Client: My target is the resolvase/invertase-type recombinase catalytic domain of a Pseudonocardiales bacterium protein.
Target sequence: MTANVRPLAFGYLRLSATDPPDVTDQLIAALHAHAYREGLALADIYLDLLDPPVDHPDRSGFCTLMDTLRRYDTCTVLIPTPGHLSRQPDNYAARRTIIEAEAGARLLVIHPAAMSTEQADQ
My starting 90-residue minibinder: SIRDRALAILDAIEALLNKEEVDFTKLERALARLRKLFKMADPNGAKIAQAMQPIAKNAHEAGEKINDPETEGLLLLMVKILKRTARRIN

Modelled complex:
Amino acid sequence: MTANVRPLAFGYLRLSATDPPDVTDQLIAALHAHAYREGLALADIYLDLLDPPVDHPDRSGFCTLMDTLRRYDTCTVLIPTPGHLSRQPDNYAARRTIIEAEAGARLLVIHPAAMSTEQADQ
Amino acid sequence: SIRDRALAILDAIEALLNKEEVDFTKLERALARLRKLFKMADPNGAKIAQAMQPIAKNAHEAGEKINDPETEGLLLLMVKILKRTARRIN
């Protein structure tokens, strides 16, 4: 029986401009692997830079994620570590709040004790 | 509920402002008026929309006092989301 509908999920990553391309690939693979383990359908992954140029702040990957979440009733947002939302604890709490407030989304953190954005294992 | 979500966003904005230890009187006053409207037993969408009008300008001015670009950007994003959520109350 393979007709079950998996709950919907979206990934989010904040990347350093200096990260090697294989770090990005590893983080993307970790999101897919974790979504699979949790029985989630990972529909898309949104990306930002840790220190982005301030060209179009309204076009950030996080803003696009938030716009997407409004279209769904219950979904999961996956991030590898808390640092992908923020390394500042108060800013992390605020971002978590708006994710959970917007459309009732749930935040799932693969490595909740790590603050590094490069953590893909453990 | 949509109202609970809007109040949670307001709480997050207020917490963010409190950590900065800078005077945000104009924005905080505008947020306080909006909070009262959200808490009314029969929220009035037109009054809520009117109360939202000064918040974007006041948030931009508050953001200029914030020395951390991440925190400034987050404030402005939360105000945008608050506006979208407030429109959904009645």
What is the site like?

Consultant: Target F62, C63, A94 and I98 form a nonpolar patch, with polar S86, Q88 and N91 at one end and acidic E102 at the other. Binder helices 1 and 4 start out against it. All structures and binding effects here are computed, not measured.

Client: Classify the predicted effect of A32K, L77Y and T85R together on affinity: enhancing, neutral or detrimental?

Consultant: Neutral. Binder Y77 keeps leucine's contacts with target F62 and C63 and adds P57 and I98. Binder R85 forms a salt bridge to target E102, while K32 stays clear. The extra contacts bring no evident gain, so the start remains the running best.

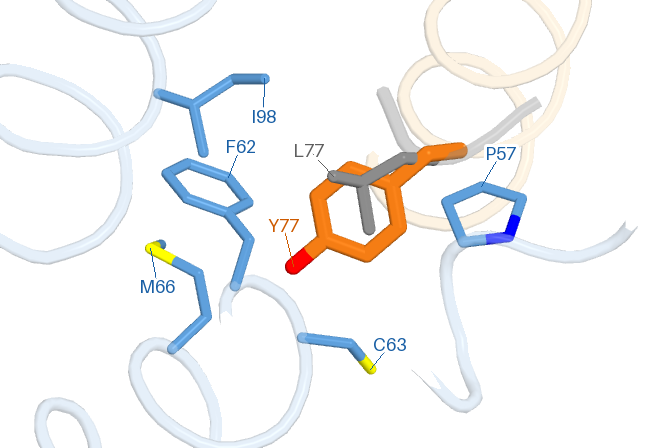
L77Y beside target P57, F62, C63 and I98, with the old side chain gray, the new orange and target residues blue. Each close-up shows one of several predicted models, with close polar atoms joined by dashes; only those that persist from model to model count as bonds in the text.

Client: Tell me plainly whether R5Q, A8L and D68R are predicted to help or harm binding.

Consultant: They harm it badly, and no reliable complex emerges. Binder R5 and D68 normally hydrogen-bond to target A101's backbone and Q88, while A8 grazes target T97. Losing those bonds may be the cause.

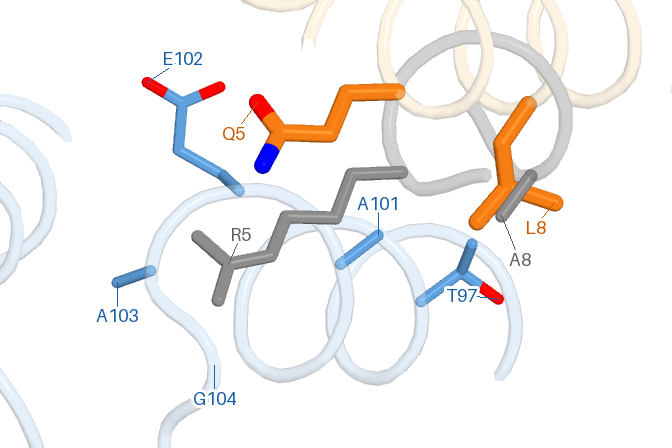
R5Q and A8L near target T97 and A101.

Client: Does the variant with R5A, A8Q, D68N and E70R retain less predicted affinity than the running best?

Consultant: Yes, far less, and its placement is uncertain. The same three positions change, and binder E70, which pairs with target R14 and hydrogen-bonds to S86 and N91, reverses charge. Arginine facing arginine would plausibly repel.

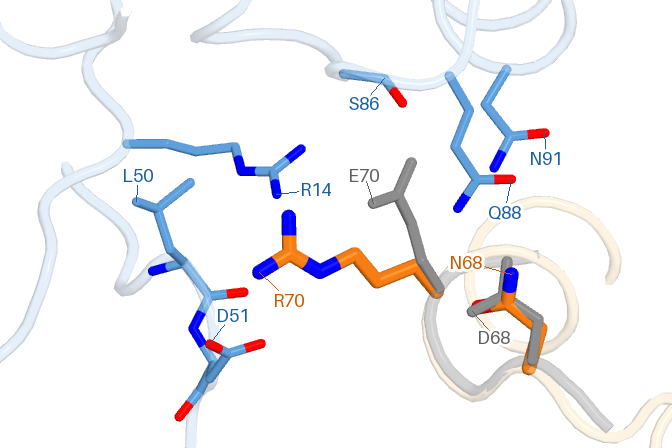
E70R and D68N laid onto the earlier pose, near target R14, S86, Q88 and N91.

Client: Do E28Q, Q50E and T85R do anything to predicted binding?

Consultant: Yes, they strengthen it, making this the running best. Binder T85 only brushes target E102, whereas the longer, positive arginine reaches both its carboxylate and its backbone. The other two positions lie off the interface. That bridge is a likely contributor, although the first variant has it without gaining.

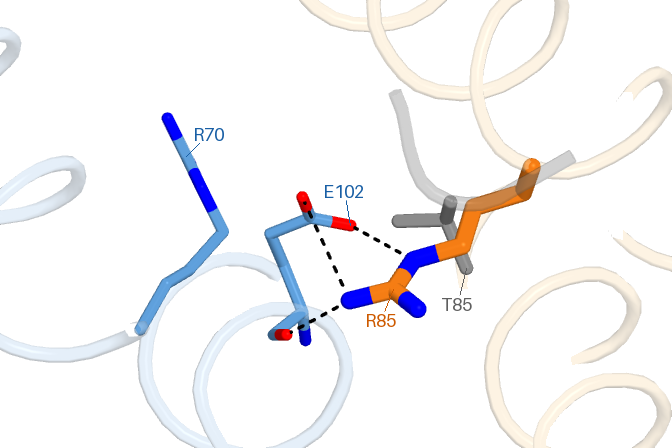
T85R near target R70 and E102.

Client: Do L77I, I81A and R85Y compromise recognition of the target?

Consultant: Yes, predicted recognition suffers severely. Binder positions 77 and 81 both lose contact with target I98, and Y85 keeps the backbone bond to target E102 but cannot form a salt bridge. Thinner packing and lost charge pairing probably combine.

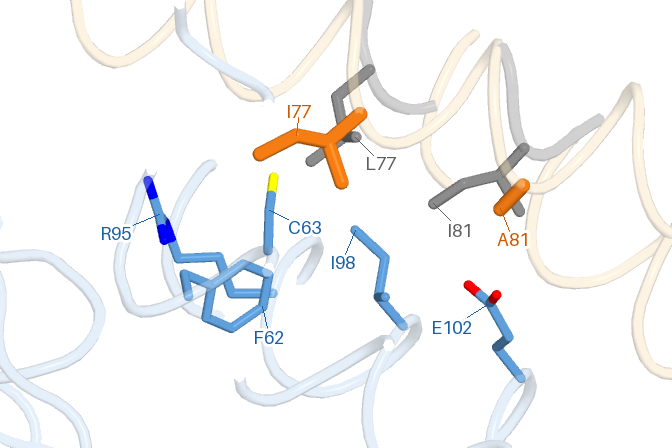
L77I and I81A near target F62, C63, I98 and E102.

Client: Would E72R, M78N, I81T and R85L hurt how this binder sticks?

Consultant: Yes, they are predicted to hurt greatly, leaving no trustworthy pose. Binder position 72 is off the interface, but M78 and I81 cover target I98, and smaller polar replacements likely suit that greasy surface poorly. Leucine also cannot bridge to target E102.

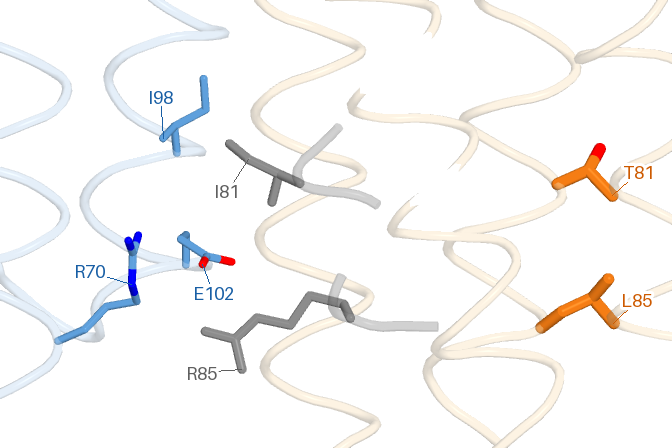
I81T and R85L laid onto the earlier pose, near target I98 and E102.

Client: How would you classify R5Q, L16I, T71I and R85K?

Consultant: Strongly detrimental, by prediction. Binder Q5 loses the hydrogen bond to target A101, and I71 loses the one to target N91. Binder K85, though positive, trades target E102 for A101's backbone. Binder I16 meets target D90, apparently too little compensation.

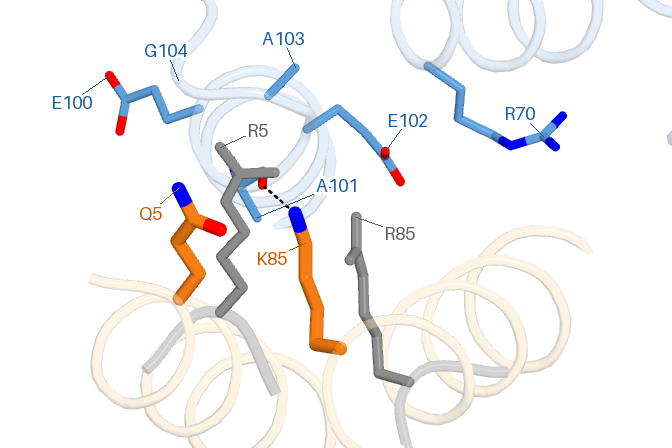
R5Q and R85K near target A101 and E102.

Client: Do E20P, E72K, G73D and L77Y help or harm?

Consultant: They help predicted binding, and this becomes the running best. Binder Y77 spans target F62, C63 and I98, where leucine reaches only F62 and I98 in this background. Binder D73 newly touches target P57, while P20 and K72 stay clear. The broad ring may fill the patch better, but it gives no gain in the first variant, so credit remains shared.

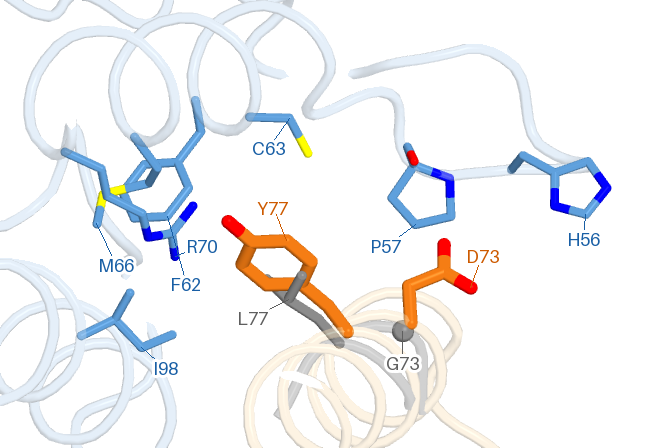
L77Y and G73D near target P57, F62, C63 and I98.

Client: With R5L, Y77D, I81R and R84Q, is less affinity retained?

Consultant: Yes, much less is predicted, and the binder shifts. Binder D77 largely abandons the nonpolar patch, and L5 loses target E102. Binder R81 bridges to E102 but sits near positive target R70, so it probably recreates the repulsion that R84Q removes.

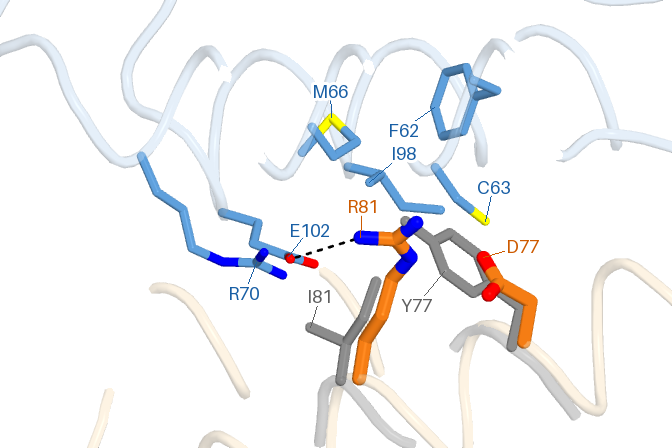
I81R and Y77D near target F62, R70, I98 and E102.

Client: Do A15K, K19G and P54V affect binding at all?

Consultant: Yes, they weaken it in the prediction. Glycine removes binder K19's salt bridge to target D90. That is the likeliest cause, since positions 15 and 54 make no steady contact before or after.

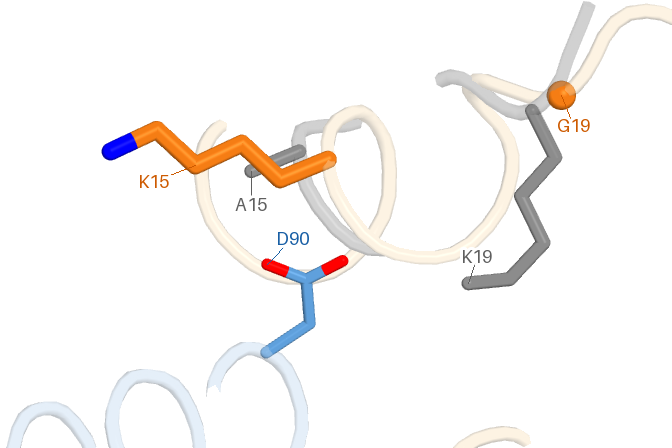
K19G and A15K near target D90.

Client: Is recognition compromised by T71K, L74Y, Y77I and R84E?

Consultant: Yes, heavily, with no dependable complex predicted. Binder T71 and L74 sit against target N91, where larger side chains may not fit, and isoleucine offers the patch less surface than Y77. Any benefit from an acid near target R70 is hidden.

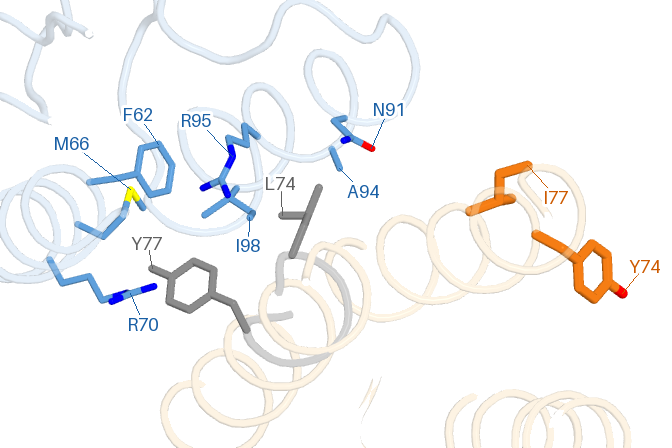
L74Y and Y77I laid onto the earlier pose, near target F62, N91, R95 and I98.

Client: Would R5F, D68E and Y77F hurt?

Consultant: Yes, a large loss is predicted. Binder F5 loses the bond to target E102's backbone, E68 loses target Q88, and F77 keeps target F62 and I98 but drops C63. Two changes look conservative, yet exact reach may matter.

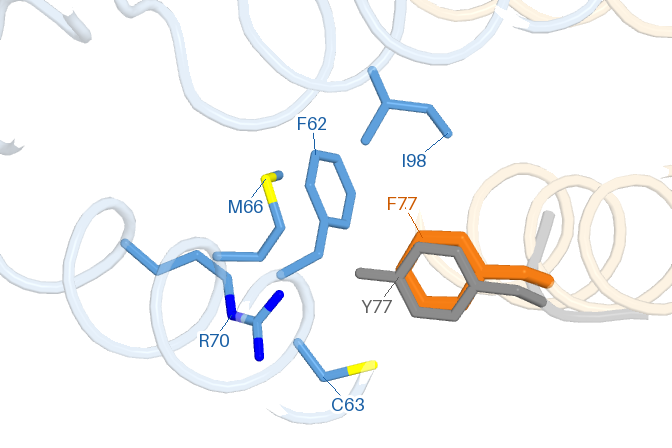
Y77F near target F62, C63 and I98.

Client: Enhancing, neutral or detrimental: R5L, A12L, L16H and E70F?

Consultant: Very detrimental in the model, with a shifted pose. All three mutated helix 1 positions leave the target. Phenylalanine cannot replace binder E70's salt bridge, now with target R59, or its hydrogen bonds to S86, Q88 and N91, which likely costs an anchor.

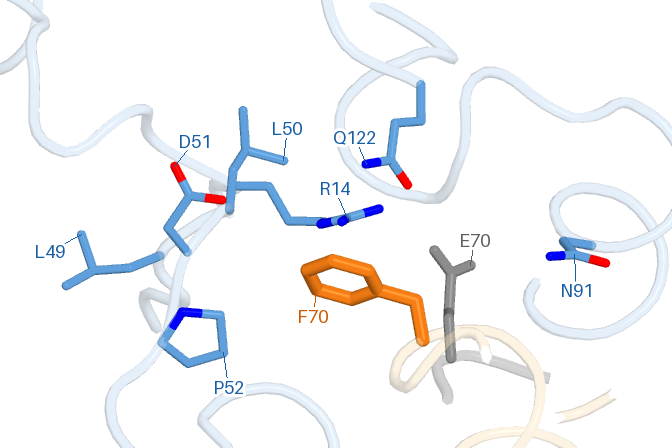
E70F near target R14, N91 and Q122.

Client: Plainly, do H60K, N67F and D73G help or harm?

Consultant: They help, by prediction, giving a new running best. None of the new residues steadily touches the target, and binder G73 gives up target P57. The binder repositions: helix 1 contacts disappear, while N44, K47 and I48 on helix 3 meet target A101 and E102. The contacts don't explain what drives this shift.

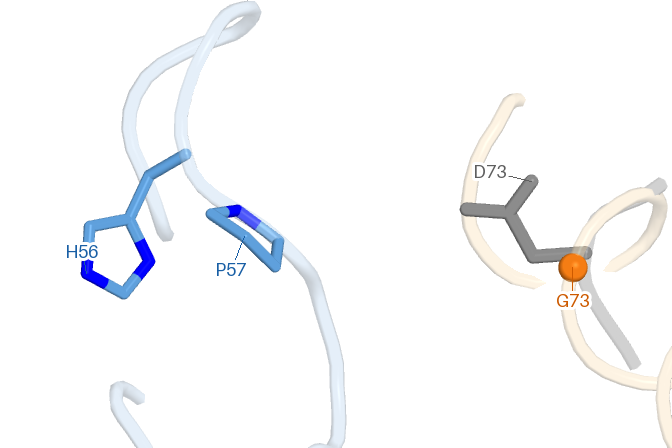
D73G near target H56 and P57.

Client: Does the variant with K47M, I48W, P54K and E70N retain less affinity?

Consultant: Yes, far less in the model. Binder M47 loses target A101, bulky W48 moves onto target T97 and I98, and K54 still only skims target D90. Binder N70 hydrogen-bonds to target R59 but loses the salt bridge and the bonds to S86 and N91, so its new contacts seem poor substitutes.

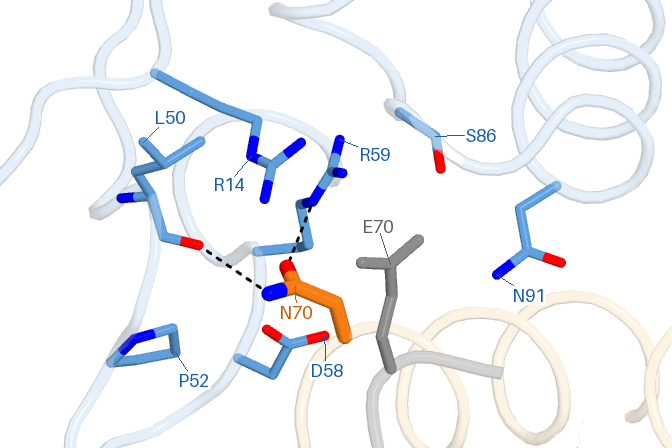
E70N near target L50, R59, S86 and N91.

Client: Do I48N, A51I, N58A and E70Q change anything?

Consultant: Yes, predicted binding weakens sharply, and the pose is unresolved. Binder I48 turns polar, A51 grows where it nestles against target A94 and T97, and N58 loses its means of bonding to target D90. Glutamine keeps binder E70's size without its charge. Any of these could contribute.

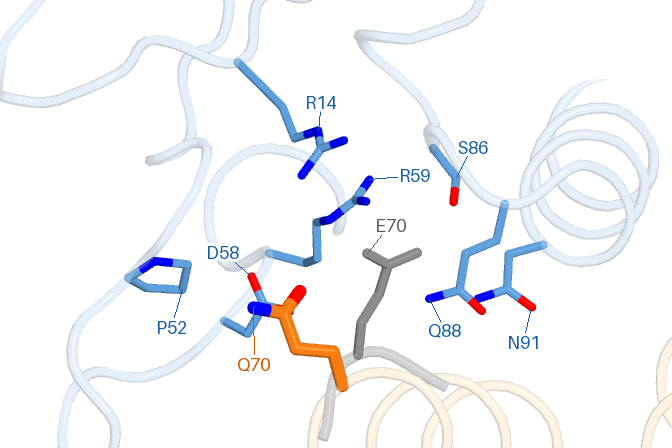
E70Q laid onto the earlier pose, near target R59, S86 and N91.

Client: Do L74I, I81L, R84Q and R85Q compromise recognition?

Consultant: Yes, predicted recognition declines. Binder I74 and L81 keep the same target partners, but both salt bridges to target E102 vanish, leaving a hydrogen bond from binder Q85. That points to lost charge as the main cost.

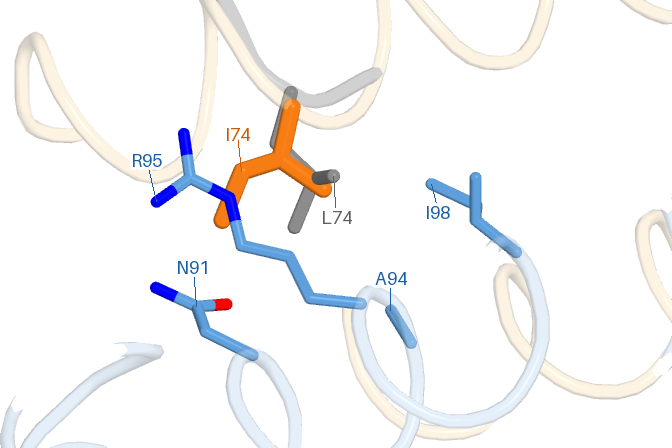
L74I near target N91 and R95.

Client: Would I48Y, I55Y, L74E and Y77Q hurt sticking?

Consultant: Yes, they are predicted to hurt a lot. In a shifted pose, binder E74 pairs with target R14, Q77 hydrogen-bonds to target D48, S60 and R95, and the new tyrosines reach target I98 and N91. These contacts apparently cannot replace the original nonpolar packing.

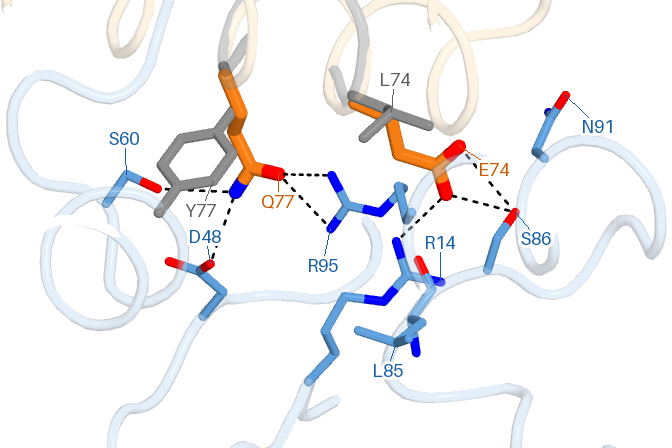
Y77Q and L74E near target R14, D48, S60 and R95, with the old binder laid onto the new pose.

Client: How do E70N, T71S and L74M classify?

Consultant: Detrimental, as modelled. Binder M74 extends to target A94 and I98, but N70 loses steady contact, and S71 and neighboring D68 lose their hydrogen bonds to target Q88. Unravelling that polar network probably outweighs the added packing.

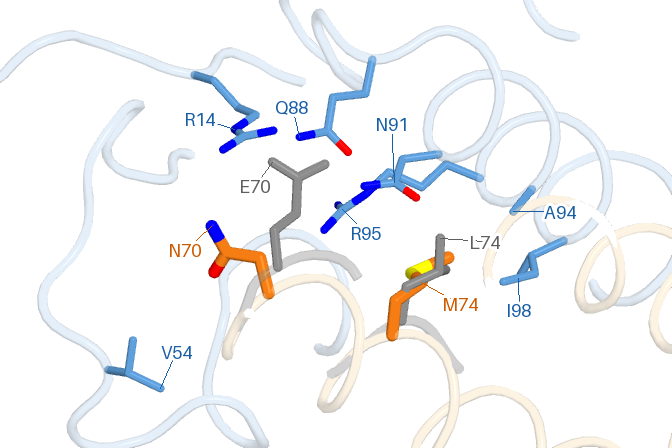
L74M and E70N near target Q88, N91, A94 and I98.

Client: Which design is best overall?

Consultant: The one carrying E20P, E28Q, Q50E, H60K, N67F, E72K, L77Y and T85R, with glycine restored at 73. It is predicted to bind far better than the start, with a confidently modelled interface.
Final sequence: SIRDRALAILDAIEALLNKPEVDFTKLQRALARLRKLFKMADPNGAKIAEAMQPIAKNAKEAGEKIFDPETKGLLLYMVKILKRRARRIN

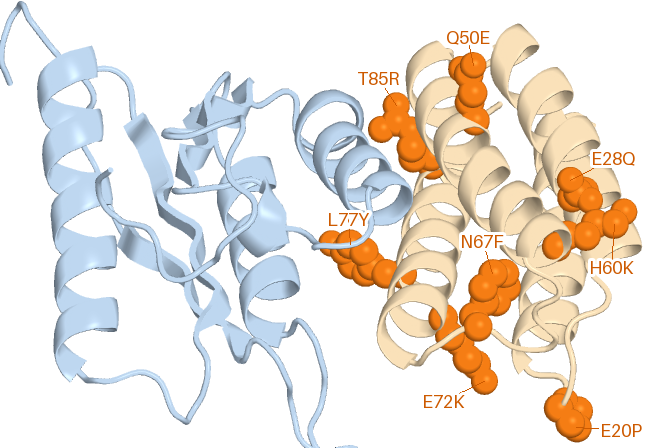
The final complex, with the target pale blue, the binder pale orange and side chains differing from the start as orange spheres.

Client: What does this target want from a binder?

Consultant: The predictions favor a nonpolar center on helix 4: binder L74, Y77, M78 and I81, covering target F62, C63, A94, R95 and I98. At one end they favor acidic binder D68 and E70 with hydroxyl-bearing T71, engaging target R59, S86, Q88 and N91. At the other, they favor binder R84 and R85 against target E102. Helix 3 adds nonpolar I48, small A51 and hydrogen-bonding N58, facing target A101, T97 and D90 respectively.

They disfavor shrinking the center or making it polar, removing the acid at binder position 70, and stripping positive charge from beside target E102. Because the mutations come in groups, these preferences are inferences about each position.